Mutating a minibinder against a DUF4145 domain protein

The starting design was a 67-residue minibinder that laid two helices against a helical face of a DUF4145 domain-containing protein from Actinomycetes. All structures and binding outcomes here came from prediction, and none was measured.

Target: MSNAVPEKLRREHDEARKCYDSRAFTAAVVMVRRTLEGVCIEAGISERILVKSLKELQSRGMIDGRLADWAQELRVLGNEGAHYTGRPVSREDAVDALAFSEALLDYMFVLAAKFDEFKQRRAASSSDNAASQADAV

Starting binder: MSSMSKEEAREELRRLAEEFKRESPRRMERSLIALGLSPNSPRFKRNISFRKKIFGGFFGELMEEIR

At one end, binder L13, F20, F55, F58 and L62 covered a hydrophobic stretch formed by target Y107, V110, L111, F115 and F118. In the middle, binder R27 and R51 paired with target D106. At the other end, binder L35 rested against target Y20, and binder R43 paired with target D96. Each trial mutated the incumbent, the best design up to that point.

Carrying L13T and R43Y, the binder was predicted to be severely impaired in binding. No reliable pose emerged. In the first helix, L13 had covered target F115 and F118, and in the second, R43 had formed a salt bridge with target D96. Threonine offers less hydrophobic surface and tyrosine has no charge, so either mutation could have been responsible.

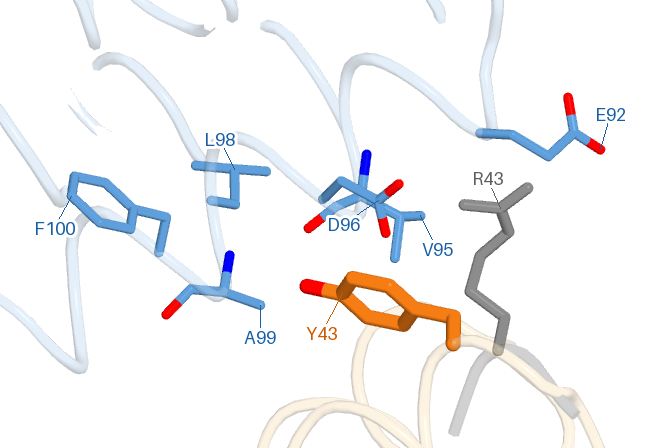
R43Y superposed near target E92, D96 and A99, with the old side chain gray, the new one orange and target residues blue, as in all close-ups. These views use one predicted model apiece and draw its polar contacts as dashes; some don't hold up in repeat predictions, and the text doesn't count them.

The S24T, F58N variant showed reduced predicted binding, and its placement was uncertain. S24 had hydrogen-bonded to target D106, which threonine could in principle also do. The likelier cost was putting a small polar amide where the F58 ring had lain against target Y107, L111 and F115.

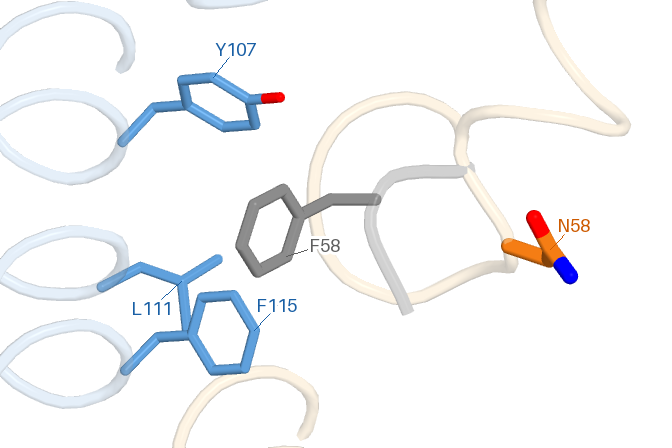
F58N superposed near target Y107, L111 and F115.

With A9F, S31R and F50Y, predicted binding went down sharply. No dependable complex was modeled. A9 had sat against target F118 and R122, S31 had hydrogen-bonded to target E102, and F50 had touched target R66, L67, W70 and F100. All three side chains grew, so crowding was plausible, though its source could not be located.

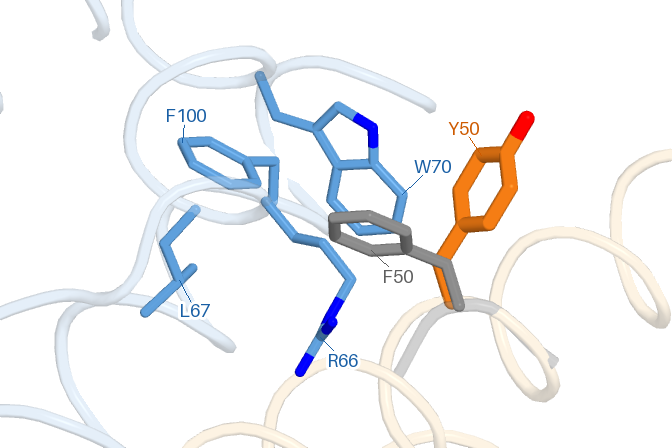
F50Y beside target R66, L67, W70 and F100.

Modeled next were F50R and L62I, which appeared to enhance binding. In the second helix, R50 gave up most of the phenylalanine's contacts but stayed against target W70 and added a salt bridge to target E73. Arginine may have suited a spot where an aromatic ring lay near an acid. I62 kept the contact with target F115, and binder I54 now reached W70 too. The pair was carried forward, with the credit undivided.

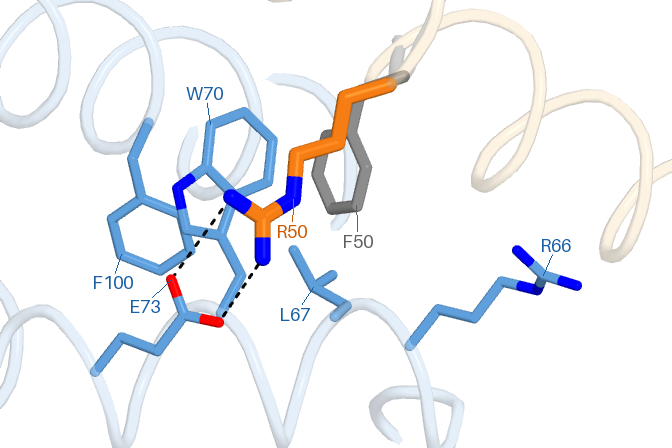
F50R beside target R66, L67, W70, E73 and F100.

With A34L and L37H, the binder was predicted to bind far more weakly than the new incumbent. It had no convincing pose. The backbone of A34 had hydrogen-bonded to target R17, and L37, in the loop between the helices, had rested on target V95. The more polar histidine may have been a poor partner for that valine.

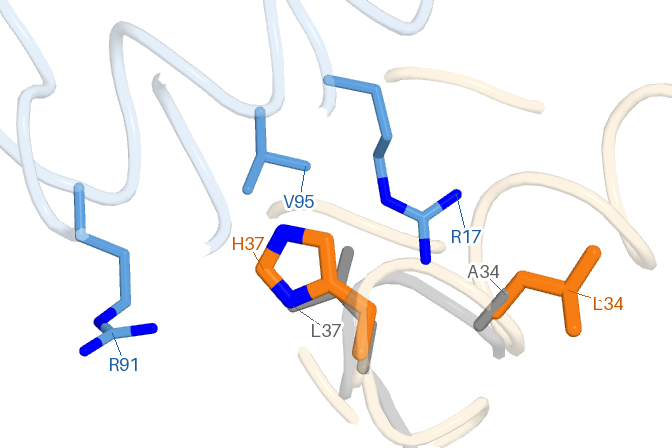
L37H and A34L near target R17, R91 and V95.

The E12W, R27K, L35W variant showed greatly reduced binding in the prediction and could not be placed reliably. E12 had paired with target R121, and R27 with target D106. L35 had nestled among target R17, Y20 and L98, with backbone hydrogen bonds to Y20 and R91. Tryptophan may have been too large there, although the other mutations clouded that reading.

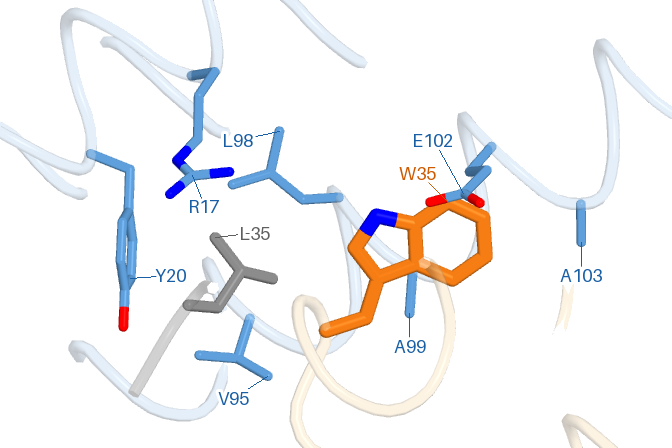
L35W superposed near target R17, Y20, V95 and L98.

With E12W, L16D and R51H, predicted binding stayed about where it was. W12 lost its hold on target F118 and R121, and H51 lost the salt bridge to target D106. D16, however, formed one with target K114, which leucine had only grazed, and this may have offset the losses. E12W was thus tolerable in this company, but the incumbent was kept.

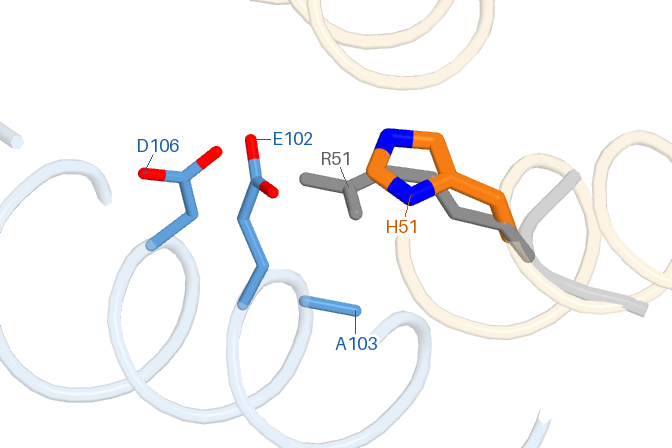
R51H beside target E102, A103 and D106.

The model with M1S, L13M and S31R pointed to enhanced binding. Binder position 1 made no lasting contact before or after. The longer, flexible M13 kept target F115 and F118 and added K114. R31 turned serine's hydrogen bond with target E102 into a salt bridge. Both gains plausibly helped, which suggested that S31R alone had not caused the earlier drop. This became the incumbent.

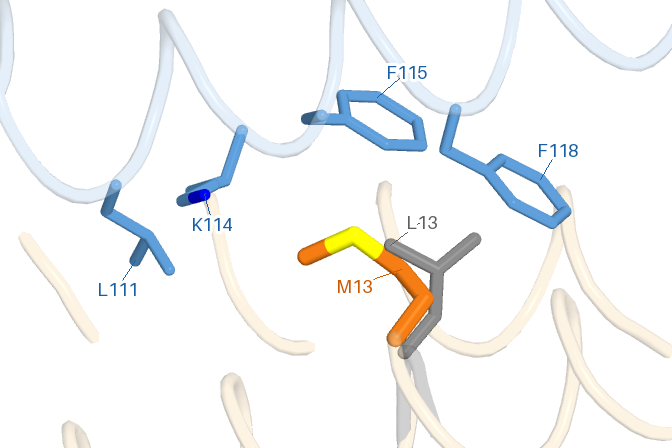
L13M beside target L111, K114, F115 and F118, with the old binder superposed.

Carrying A34L, R50M and F58I, the binder was expected to bind less well. L34 lost alanine's faint contact with target R17. M50 still lay on target W70 but could not pair with E73. I58 kept target Y107 but left L111, A112 and F115 for D64 and L67, suggesting that a branched aliphatic side chain could not replace the ring.

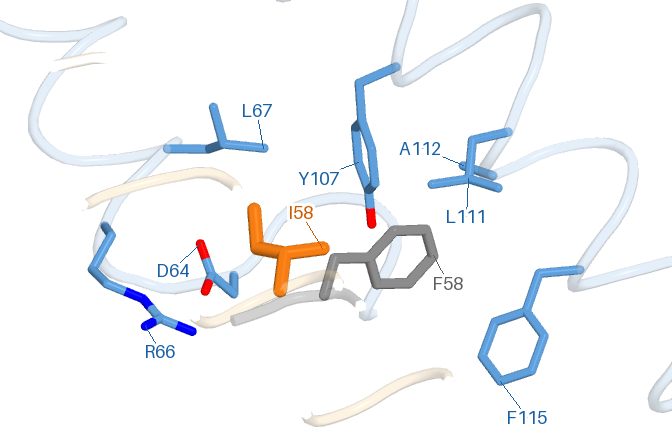
F58I near target D64, L67, Y107, L111 and F115.

The R27K, F58A variant showed a large fall in predicted binding, with no trustworthy pose. Alanine removed the ring that had spanned target Y107, L111, A112 and F115. Lysine kept the charge that had paired with target D106, but lacked arginine's reach and hydrogen-bonding geometry. Either could have mattered.

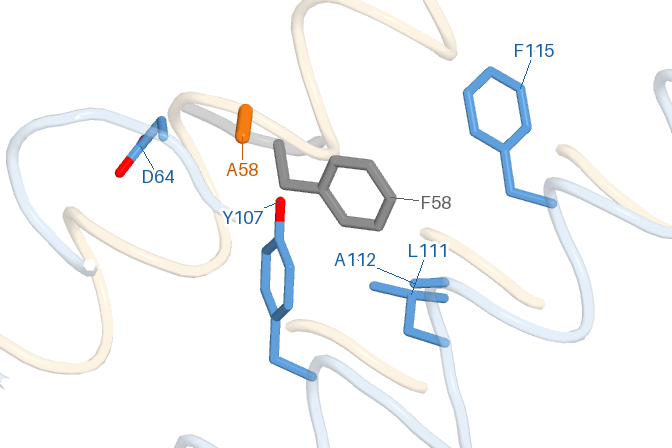
F58A superposed near target Y107, L111, A112 and F115.

With R10E and R31W, computed binding dropped steeply. The binder's position became uncertain. R10 had been close to the like-charged target R122, so glutamate might have relieved a repulsion. Any such benefit was apparently outweighed, perhaps because the bulky, neutral W31 could not form a salt bridge with target E102.

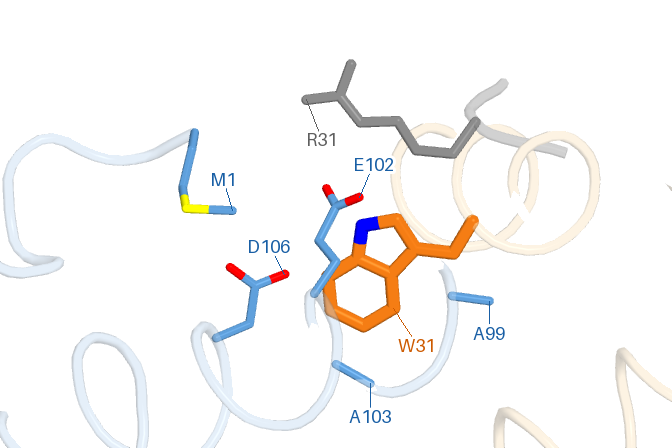
R31W superposed near target A99, E102, A103 and D106.

R10K and R27A were then modeled and appeared to impair binding severely. K10 no longer sat close to target R122 and only brushed F118. A27 lost the salt bridge to target D106 and made no lasting contact. That loss was the more evident explanation, though it was not tested alone.

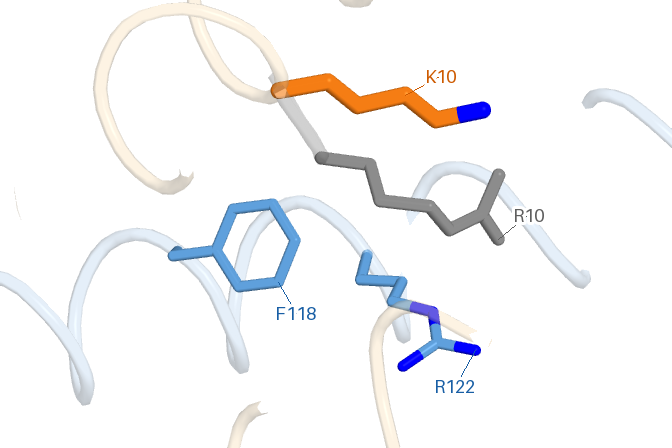
R10K near target F118 and R122.

Bearing K6R and I54K, the binder was much impaired in predicted binding and lacked a credible pose. K6 had only skimmed target S125, S126 and N129. I54 had been set among target L67, W70 and Y107, and placing a charge in those hydrophobic surroundings was probably the greater cost.

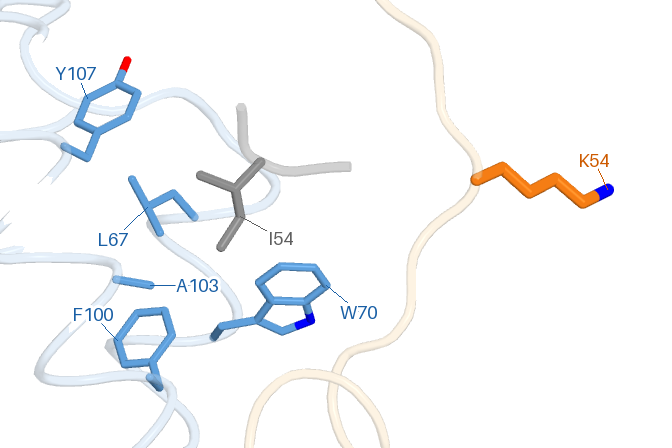
I54K superposed near target L67, W70, F100, A103 and Y107.

The I62A, E65A variant showed weaker binding in the model. Near the end of the second helix, A62 kept target F115 but lost L111. A65 scarcely reached F115 and lost glutamate's contacts with target K119 and R122, including the salt bridge to R122. Binder F55 and F59 picked up contacts with L111, apparently without making up the difference.

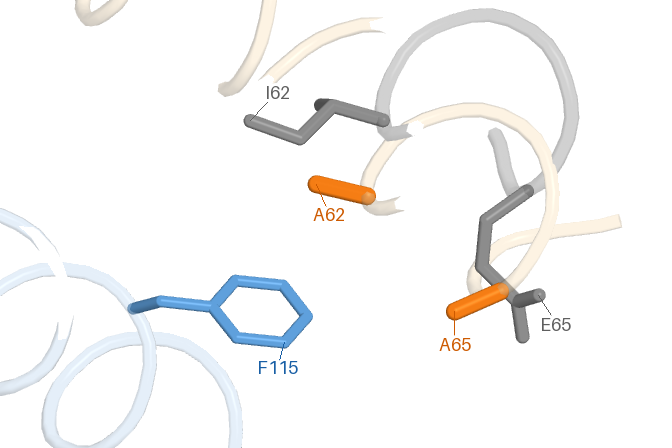
E65A and I62A near target F115, with the old binder superposed.

With L16F and M28L, predicted binding went up substantially. In the first helix, F16 kept target K114 and also reached L111, plausibly extending the hydrophobic cover. L28 lay on target A99 as methionine had. The salt bridges also shifted: binder E12 gained target K114, binder R51 moved from target D106 to E102, and binder R50 lost target E73. Neither mutation was isolated, and both were carried forward.

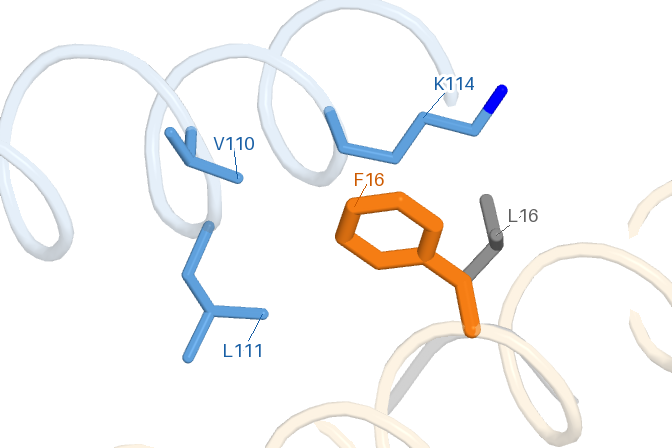
L16F beside target V110, L111 and K114.

Modeling E12V, E61G and E65N indicated heavily impaired binding, and no firm pose was found. E12 had paired with target K114 and R121, E65 had paired with target R122, and E61 had rested on target F115. Removing three acids facing this basic stretch probably hurt, and glycine may also have loosened the second helix.

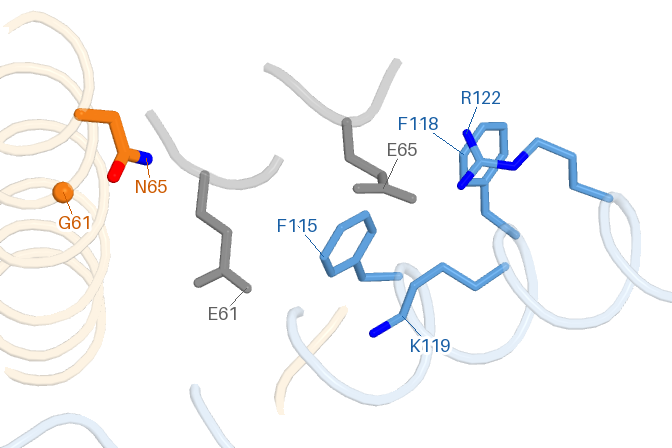
E65N and E61G superposed near target F115, F118, K119 and R122.

Carrying F58A and I62A, the binder was predicted to be greatly impaired relative to the incumbent. A58 kept only target Y107, losing L111, A112 and F115, while A62 kept F115 but lost L111. Binder F59 and I66 made new contacts with that patch, but seemingly could not replace the missing bulk.

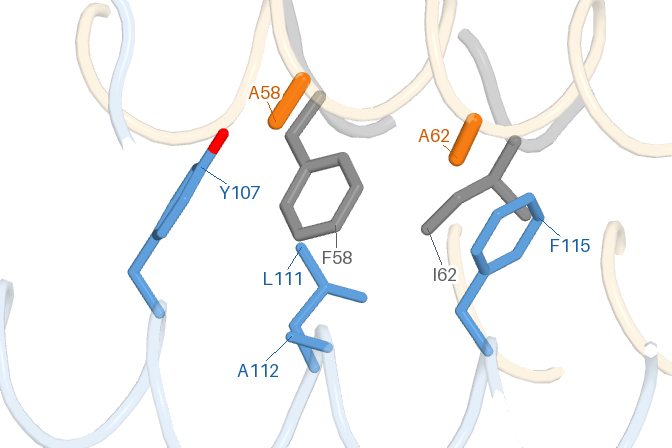
F58A and I62A beside target Y107, L111, A112 and F115.

The best design overall carried M1S, L13M, L16F, M28L, S31R, F50R and L62I. It was predicted to bind far better than the start, with a confidently modeled interface.

Final binder: SSSMSKEEAREEMRRFAEEFKRESPRRLERRLIALGLSPNSPRFKRNISRRKKIFGGFFGEIMEEIR

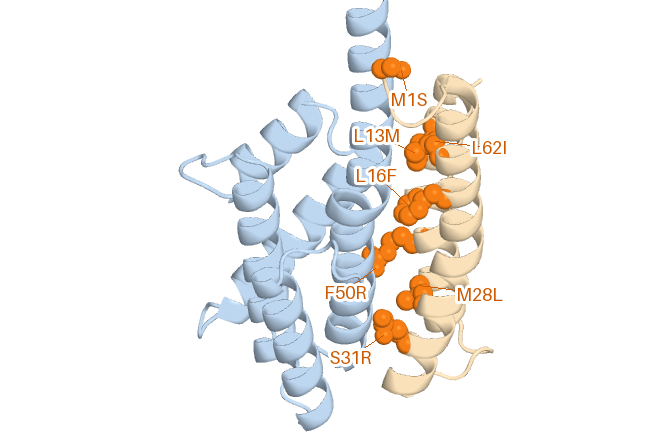
The final complex, with the target pale blue, the binder pale orange and side chains that differ from the start as orange spheres.

Since mutations always came in groups, preferences at single positions remained inferences. The predictions favored broad hydrophobic cover of target Y107, L111, F115 and F118, supplied by binder M13, F16, F20, F55, F58 and I62. Every variant that replaced F58 fared worse. They also favored a nonpolar side chain at binder 54, against target L67 and W70, and leucines at binder 35 and 37, by target Y20 and V95.

Around that core, the predictions favored complementary charges: arginines at binder 27, 31, 43 and 51 for target D96, E102 and D106, and glutamates at binder 12 and 65 for target K114, R121 and R122. Binder 50 accommodated arginine against target W70, while 12 and 51 tolerated change when accompanied by D16. The changes to avoid, by these predictions, were shrinking the core side chains or making them polar, replacing R27 even with lysine, and putting tryptophan at 31 or 35.